Researcher: Which surface of the target does the binder cover? The target is the terminase small subunit from Xanthomonadaceae, part of the machinery that phages use to package DNA. The binder is an antibody Fv, with one heavy and one light variable domain.

Target sequence: MAGRPTDYRPEYCDTVIELGKLGKSVVQMACAIDVAKSTLYLWAETIPEFSDAFTRARQWAQDWWETQGQCGLTADKFNASLWSRSMAARFPEDYQERKGVELSGPGGGPVNVVTTVEIVGVEARTTE

Starting design, heavy and light chains: VH: QVQLVQSGAEVKKPGASVKVSCKASGYTFTNYLINWVRQAPGQGLEWMGLIDPFENDANYAQKLQGRVTMTTDTSTSTAYMELRSLRSDDTAVYYCARAPNYEEDGYWGQGTLVTVSS VL: DIQMTQSPSSLSASVGDRVTITCKASQNIDNFLGWYQQKPGKAPKRLIYSANKLSSGVPSRFSGSGSGTEFTLTISNLQPEDFATYYCQQMYELEKTFGQGTKLEIK

Predicted structure:
């Protein structure tokens, strides 16, 4: 059993999975259970059934976020930029891409410089 | 096959920084925490911290708080540990490790010797 | 943090011997203790987890016991390949700590 086992309860496996199905992050899982994030990481390394549930919960969270994007394709008020940034920030293995940005204007004219933009599963481009 | 392959040995002067890389292969990188452990010559093992590549969330040993940064690049399945304001007592072999799971041992990198000398 | 103290610091024994290494924690850590073996130039290898459970592929001549604050690694029928340094590690909290190590030399 992990370090502070008096705080661990077997039902937390189901709890994190259900929170994952709602797209929740690890900090939101920690808040819902009322423990520190470090406690969840400790349990993930020391309690076999929680380790499995924690991994599955994260995969369910990605499913929720991808589903929001799919549903948003036809929505008038879908915030695609927020969704794209969220996907890259939360699921970088699948959604983070780097794209070289070639900046040039006609004959050395004005250029757009975006120094803080990350490409997040969907390439972010300045189009004019 | 799970492998963790670390960057090569480094020699640094006091006050400098070092950044050690740890490239993972053979598993889903974001599913497992990466621990960093160091060992000074002739000494025991010292845990430095860990990082969750899924959340990009690091936790550091209290002794090293403020001097260490752990990051990942999930596009290359690589973890990084940067130690700043180096001192001679930071001379050590630095290991990355994927934590043990049940009866299965963890996976360790081969170690990276960092020497800090004036 | 939780201090882990090993004894002895070193010991010598003959092939076939039974040796014992002790680890003490500065506070109750229940059974959240692991034992590691490290050979020169190599990364550590875990032998025991949860105080007394063998990791996969570890010979049954290794055994662990104890709980709370005092733990023991026992190696029965000592073999030449058991020449190494042994560390205990607490897993009771996220900030892990190791004992200082016990060097086992084969006569």
């Amino acid at each position: 059993m992990a370090g502070r086992p008096t705080d661990y309860r077997p039902e937390y496996c189901d709890t994190v999975i259900e929170l994952g199905k709602l797209g929740k992050s690890v900090v939101q899982m920690a808040c819902a259970i009322d423990v520190a994030k470090s406690t969840l990481y400790l349990w993930a390394e020391t309690i076999p059934e929680f380790s499995d549930a924690f991994t599955r919960a994260r995969q369910w969270a990605q499913d929720w976020w991808e589903t929001q994007g799919q549903c948003g394709l036809t929505a008038d008020k879908f915030n695609a930029s927020l969704w794209s940034r969220s996907m890259a920030a939360r699921f970088p293995e699948d959604y983070q891409e780097r794209k070289g940005v070639e900046l040039s204007g006609p004959g050395g004219g004005p250029v757009n410089v975006v120094t803080t933009v990350e490409i997040v599963g969907v390439e972010a481009r300045t189009t004019e | 096959q799970v492998q963790l392959v670390q960057s090569g040995a480094e020699v640094k002067k006091p006050g400098a920084s070092v950044k050690v890389s740890c490239k993972a292969s053979g598993y889903t990188f974001t599913n497992y925490l990466i621990n960093w452990v160091r060992q000074a010559p002739g000494q025991g093992l010292e845990w430095m911290g860990l990082i969750d590549p899924f959340e990009n969330d690091a936790n550091y040993a209290q002794k090293l708080q403020g001097r260490v940064t752990m990051t990942t690049d999930t596009s290359t399945s690589t973890a990084y540990m940067e130690l700043r304001s180096l001192r001679s007592d930071d001379t050590a072999v630095y290991y990355c490790a994927r934590a043990p799971n049940y009866e299965e041992d963890g996976y360790w990198g081969q170690g990276t010797l960092v020497t800090v000398s004036s | 943090d939780i201090q882990m103290t090993q004894s002895p610091s070193s010991l010598s024994a003959s092939v076939g011997d039974r040796v014992t290494i002790t680890c003490k924690a500065s506070q109750n850590i229940d059974n959240f203790l692991g034992w590691y073996q490290q050979k020169p130039g190599k990364a550590p290898k875990r032998l025991i987890y949860s105080a007394n459970k063998l990791s996969s592929g570890v010979p049954s001549r290794f055994s662990g016991s104890g709980s709370g604050t005092e733990f023991t690694l026992t190696i029965s029928n000592l073999q030449p390949e058991d020449f190494a340094t042994y560390y205990c590690q607490q897993m009771y909290e996220l900030e892990k700590t190791f004992g200082q190590g016990t060097k086992l030399e084969i006569k």

Modeller: It covers a mostly helical face with a few loop residues at the rim. Everything said here about structure and binding is computed, not measured. Numbering runs sequentially along each chain. At the centre are the target's Tyr41, Leu42 and Glu45, flanked by Lys37 and Arg58, with Pro48 and Thr55 nearby. The target's Arg4 and Pro5 lie at one edge, Phe91 and Glu93 at another. In the starting model, heavy Asp52 and Asp57 pair with Arg58 and Lys37, light Lys96 pairs with Glu45, and light Leu94 rests on Ser38, Tyr41 and Leu42.

Researcher: Take heavy Asn101, in CDR-H3, which only grazes the target's Ser51. What does histidine in place of Asn101 do?

Modeller: The edit is predicted to be helpful, and it is carried forward. His101 lies against the target's Pro48, hydrogen-bonds to that residue's backbone and also to Asp52. Light Tyr92 gains contact with Thr6, while heavy Glu55 loses its hydrogen bond to the backbone of Val26 and heavy Ala99 its contact with Glu45. The likely reason is that histidine's larger, polar ring reaches partners that asparagine misses.

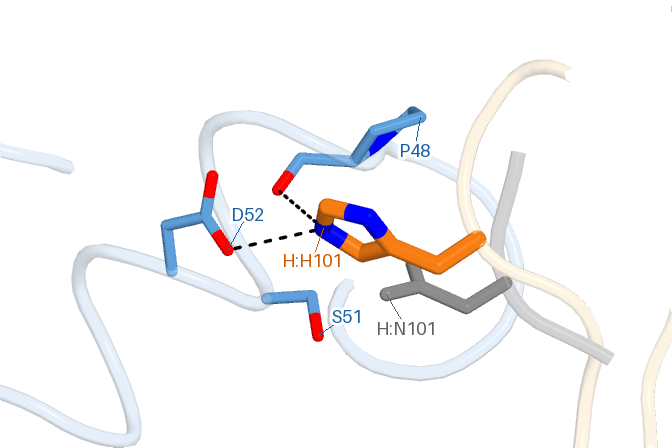
Heavy Asn101 to histidine, with the old side chain in gray, the new one in orange, and the target's Pro48, Ser51 and Asp52 in blue. Dashes in these pictures mark polar contacts in a single prediction; the description keeps to bonds found in a majority of the models.

Researcher: Next, two edits together: leucine in place of heavy Asn31, in CDR-H1 against the target's Thr55, and tyrosine in place of light Phe32, in CDR-L1 against Pro5.

Modeller: This mutant is more likely to bind, by the model, and both edits are kept. Leu31 touches Thr55, Arg58 and Gln59, where asparagine met only Thr55. Light Tyr32 still sits on Pro5. Heavy Glu55 now reaches Ser25, the backbone of Val26 and, through a salt bridge, Arg58; light Tyr92 gives up its hydrogen bond to Thr6. Leucine's broader nonpolar contact may contribute, but the pair was not separated, so neither edit can claim the gain.

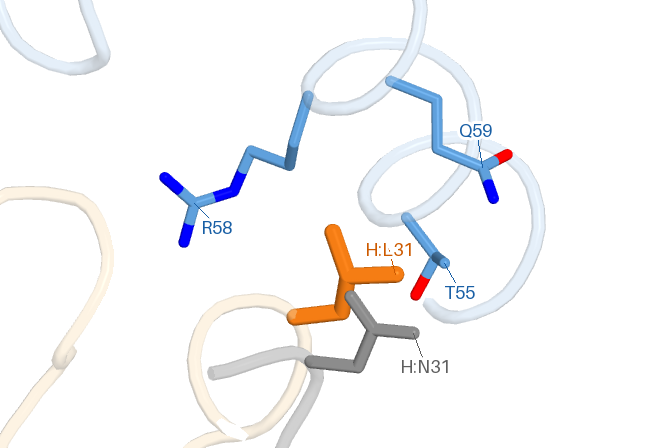
Heavy Asn31 to leucine, shown with the target's Thr55, Arg58 and Gln59.

Researcher: Light Tyr92, in CDR-L3, now leans on the target's Arg4 and Pro5. How does aspartate in place of Tyr92 fare?

Modeller: It is predicted to be harmless, with no real change, so the best design so far keeps tyrosine. Asp92 forms a salt bridge with Arg4, as opposite charges should, but leaves Pro5. The backbone of light Asn28 gains a hydrogen bond to Arg4, and heavy Thr74 loses its contact with Pro92. The new charge pairing perhaps just offsets what the ring provided.

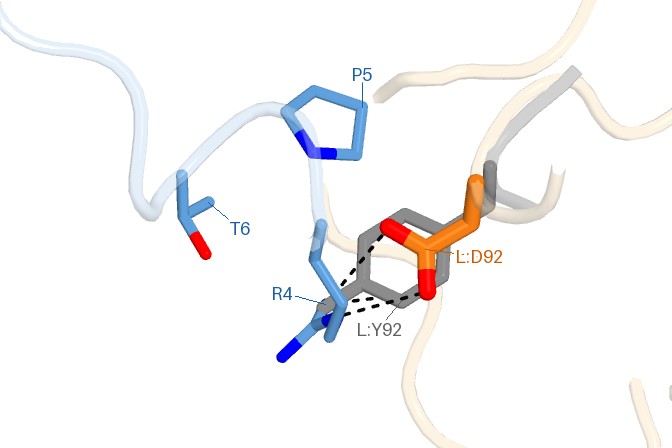
Light Tyr92 to aspartate, shown with the target's Arg4, Pro5 and Thr6.

Researcher: What of tyrosine in place of heavy Leu33, which touches the target's Tyr41 and Glu45, along with proline in place of light Leu94, which covers Ser38, Tyr41 and Leu42?

Modeller: That mutant is far less likely to bind, by the model, and both edits are dropped. The prediction gives no reliable placement for it, so there are no new contacts to compare. Both leucines serve the centre of the interface, and a bulkier, more polar side chain at one or a smaller one at the other could disturb it. Which edit does the harm is unresolved.

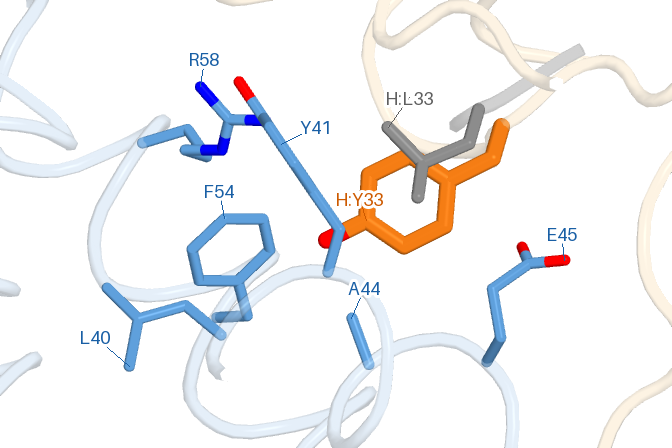
Heavy Leu33 to tyrosine, with the variant laid onto the earlier design's pose beside the target's Leu40, Tyr41, Ala44, Glu45, Phe54 and Arg58.

Researcher: Then consider light Leu94 by itself, with glutamate in place of Leu94.

Modeller: The edit is predicted to be harmful, and leucine stays. Glu94 keeps Ser38 but loses Tyr41 and Leu42, probably because a charged side chain is a poor match for nonpolar Leu42. Nearby, heavy Leu50 moves from Glu45 to Tyr41, heavy Asp57 loses its packing against Tyr41, and heavy His101 loses its hydrogen bond to the Pro48 backbone.

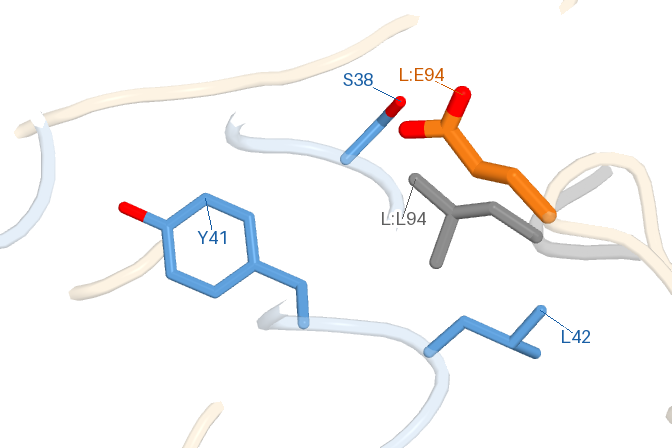
Light Leu94 to glutamate, shown with the target's Ser38, Tyr41 and Leu42.

Researcher: Heavy Leu50, in CDR-H2, rests on the target's Glu45, which is acidic. Does arginine in place of Leu50 make use of that?

Modeller: It is predicted to be severely damaging, and it is not kept. Arg50 does form the salt bridge with Glu45 and touches Tyr41 too. Meanwhile heavy Leu31 loses Arg58, heavy Glu55 loses Ser25, and heavy Asp57 loses its hydrogen bond to Tyr41. Those losses may outweigh the new pairing, though the contacts alone do not explain so large a drop.

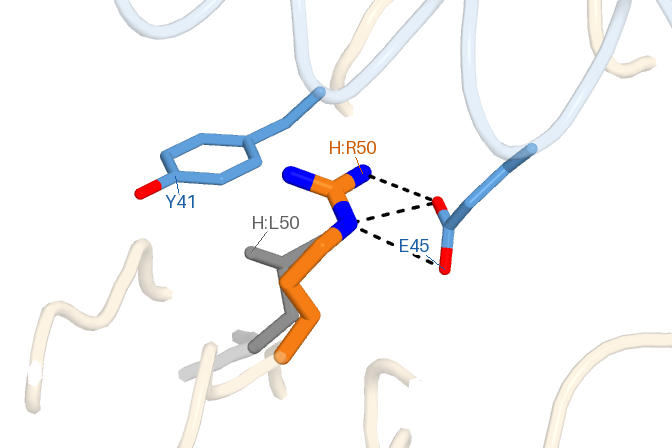
Heavy Leu50 to arginine, shown with the target's Tyr41 and Glu45.

Researcher: Heavy Tyr32, in CDR-H1, comes only marginally close to the target's Thr55. Is proline in place of Tyr32 acceptable there?

Modeller: No, that mutant is less likely to bind, by the model, so tyrosine remains. Pro32 has no lasting contact with the target, but little was there to lose. The visible changes are at neighbours: heavy Leu50 leaves Glu45, heavy His101 loses the Pro48 backbone, and light Tyr32 picks up Thr46. The harm may therefore be indirect.

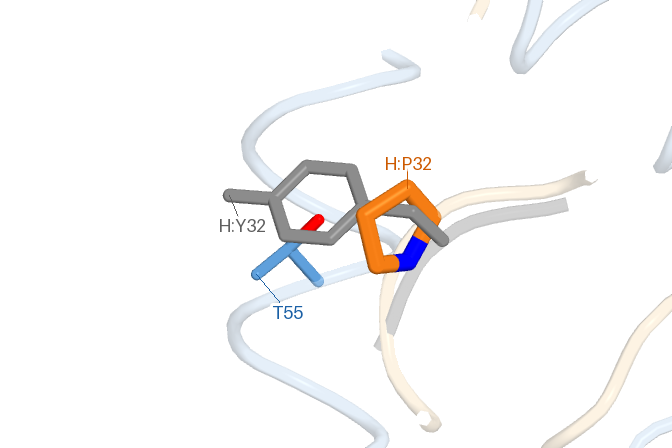
Heavy Tyr32 to proline, shown with the target's Thr55.

Researcher: Heavy Asp57, in CDR-H2, has a salt bridge with the target's Lys37 and both packs against and hydrogen-bonds to Tyr41. What follows from alanine in place of Asp57?

Modeller: The edit is predicted to be damaging, and aspartate is retained. Ala57 stays near Lys37 and Tyr41 but makes only marginal contact, and light Met91 loses Glu45. Alanine is small and uncharged, so it cannot replace the pairing with Lys37, which is the likeliest cause.

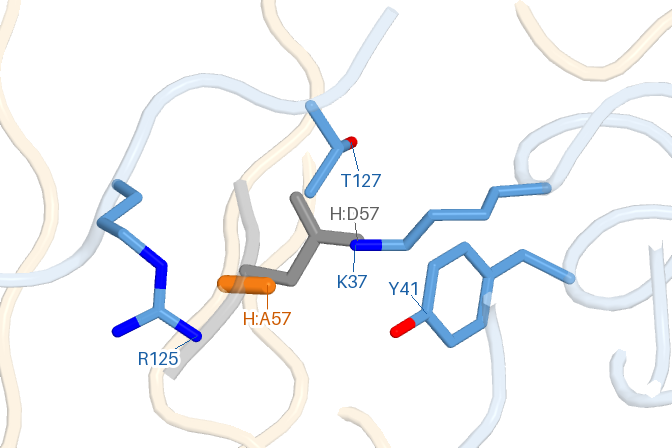
Heavy Asp57 to alanine, shown with the target's Lys37, Tyr41, Arg125 and Thr127.

Researcher: Two more edits come as a pair: tyrosine in place of heavy Phe29, at the fringe near the target's Glu93, and valine in place of light Gln27, at the fringe near Arg4.

Modeller: Together they are predicted to be tolerated, leaving binding about level, and the best design so far is unchanged. Tyr29 still only skims Glu93, and Val27 loses the faint contact with Arg4. Neither original side chain contributes much contact, which probably explains the small effect.

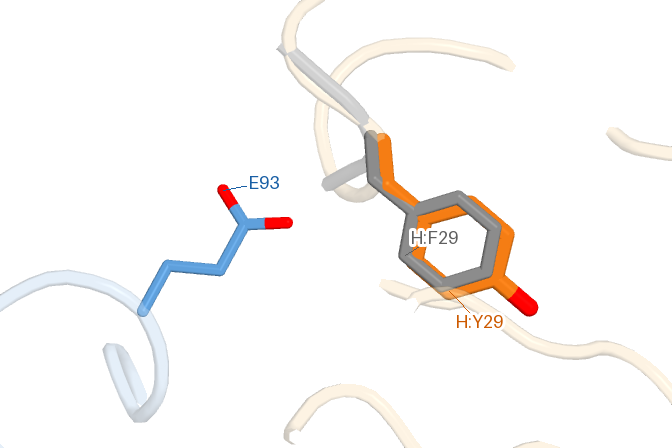
Heavy Phe29 to tyrosine, shown with the target's Glu93.

Researcher: How about tyrosine in place of heavy Glu55, which bonds to the Val26 backbone and pairs with Arg58, together with tryptophan in place of heavy Tyr102, which sits on Pro48?

Modeller: This mutant is predicted to be strongly harmful, and neither edit is carried forward. Tyr55 still touches Ser25 and Val26 but loses both the hydrogen bond and the salt bridge. Trp102 keeps Pro48 and adds Glu49, while heavy His101 loses its bond to the Pro48 backbone. Removing the negative charge opposite Arg58 is a plausible cause, yet the pairing leaves each edit's share unknown.

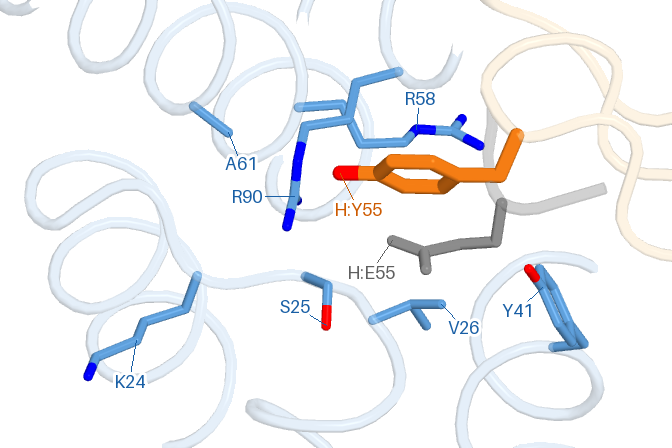
Heavy Glu55 to tyrosine, shown with the target's Lys24, Ser25, Val26, Tyr41, Arg58, Ala61 and Arg90.

Researcher: Back to light Tyr92, against the target's Arg4 and Pro5. Does methionine in place of Tyr92 change matters?

Modeller: Hardly; it is predicted to be harmless, about equal to the best design so far, which keeps tyrosine. Met92 holds on to Pro5 and lets go of Arg4. A nonpolar side chain suits proline, so the retained contact may be enough at this edge.

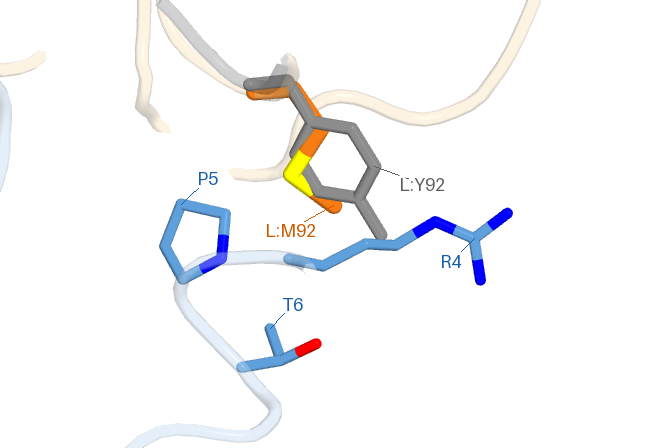
Light Tyr92 to methionine, shown with the target's Arg4, Pro5 and Thr6.

Researcher: Consider tyrosine in place of heavy Phe54, which touches the target's Arg58 and Phe91, with leucine in place of heavy Ala99, which just brushes Glu45.

Modeller: The pair is far less likely to bind, by the model, and is set aside. The whole predicted pose shifts. Tyr54 keeps Arg58 but loses Phe91, and Leu99 still only brushes Glu45. Heavy Glu55 loses Ser25 and its salt bridge with Arg58, heavy Leu50 loses Glu45, and heavy His101 gains a hydrogen bond to Ser51. Leucine's extra bulk or tyrosine's added polarity could be responsible; the data do not say which.

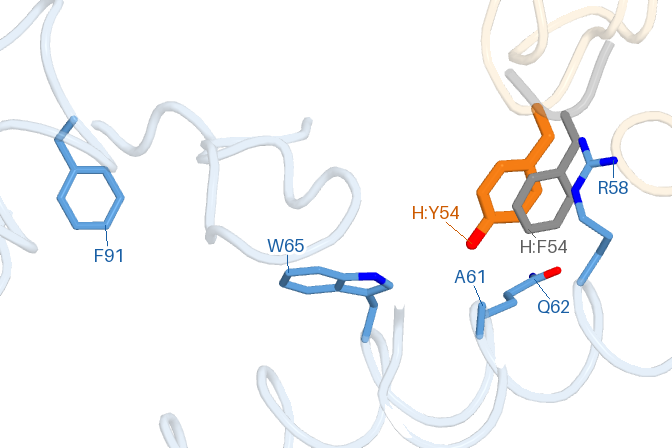
Heavy Phe54 to tyrosine, shown with the target's Arg58, Ala61, Gln62, Trp65 and Phe91.

Researcher: Heavy Asp52 meets the target's Tyr41 and pairs with Arg58. What does tyrosine in place of Asp52 do?

Modeller: It is predicted to be highly damaging, and aspartate stays. The model no longer places the mutant dependably, so its new contacts cannot be read. Tyrosine lacks the negative charge that pairs with Arg58, which probably accounts for at least part of the fall.

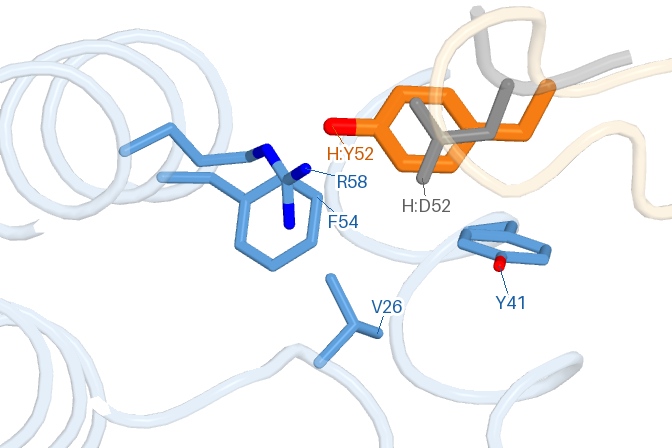
Heavy Asp52 to tyrosine, shown with the target's Val26, Tyr41, Phe54 and Arg58.

Researcher: And alanine in place of heavy Leu50, on the target's Glu45, with phenylalanine in place of heavy His101, which bonds to the Pro48 backbone and Asp52?

Modeller: That mutant is predicted to be greatly harmful, and both edits are rejected. Again there is no trustworthy placement to inspect. Alanine is smaller than leucine, and phenylalanine cannot make histidine's side-chain hydrogen bonds, so either could matter, but the two are not separated.

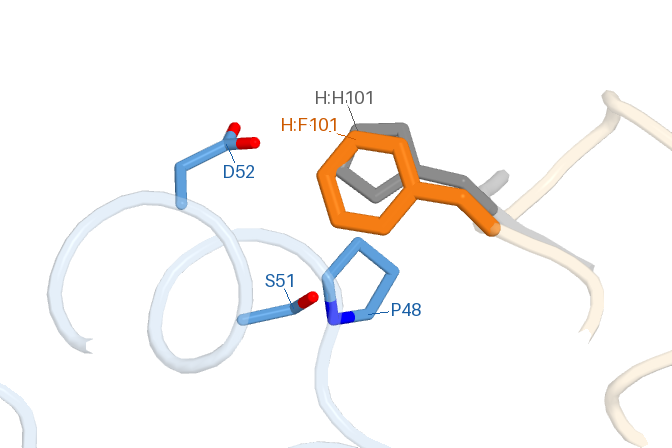
Heavy His101 to phenylalanine, with the variant laid onto the earlier design's pose beside the target's Pro48, Ser51 and Asp52.

Researcher: Which design stands as the overall best?

Modeller: The one carrying heavy Leu31, heavy His101 and light Tyr32. By the model, it is far more likely to bind than the starting design.

Final design, heavy and light chains: VH: QVQLVQSGAEVKKPGASVKVSCKASGYTFTLYLINWVRQAPGQGLEWMGLIDPFENDANYAQKLQGRVTMTTDTSTSTAYMELRSLRSDDTAVYYCARAPHYEEDGYWGQGTLVTVSS VL: DIQMTQSPSSLSASVGDRVTITCKASQNIDNYLGWYQQKPGKAPKRLIYSANKLSSGVPSRFSGSGSGTEFTLTISNLQPEDFATYYCQQMYELEKTFGQGTKLEIK

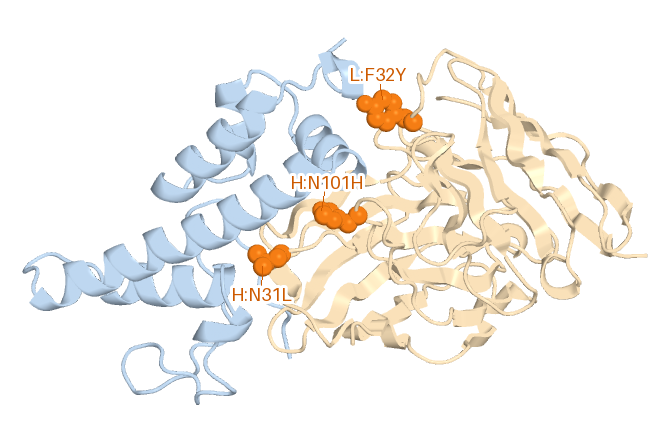
The whole final complex, with the target in pale blue, the binder in pale orange, and the side chains that differ from the start as orange spheres.

Researcher: So what does this target want from a binder?

Modeller: The predictions favor acids in CDR-H2 facing the target's basic residues: heavy Asp57 for Lys37 and heavy Asp52 for Arg58, each supported by a single edit. Heavy Glu55 also pairs with Arg58, but its replacement was tested only alongside another edit. Around Tyr41 and Glu45, they favor leucine at light 94 and heavy 50. Glutamate at the first and arginine at the second each do harm alone, so a new charge there is best avoided, even one that finds a partner. Heavy Leu33 and Phe54 look worth keeping, with less certainty, since they changed only in pairs.

At heavy 101, histidine is favored over asparagine for reaching Pro48 and Asp52; phenylalanine remains unresolved. Leucine at heavy 31 with tyrosine at light 32 is favored as a pair. Proline at heavy 32 is best avoided, although Tyr32 itself barely meets the target. The edge near Arg4 and Pro5 is more forgiving: light 92 accepts tyrosine, aspartate or methionine about equally.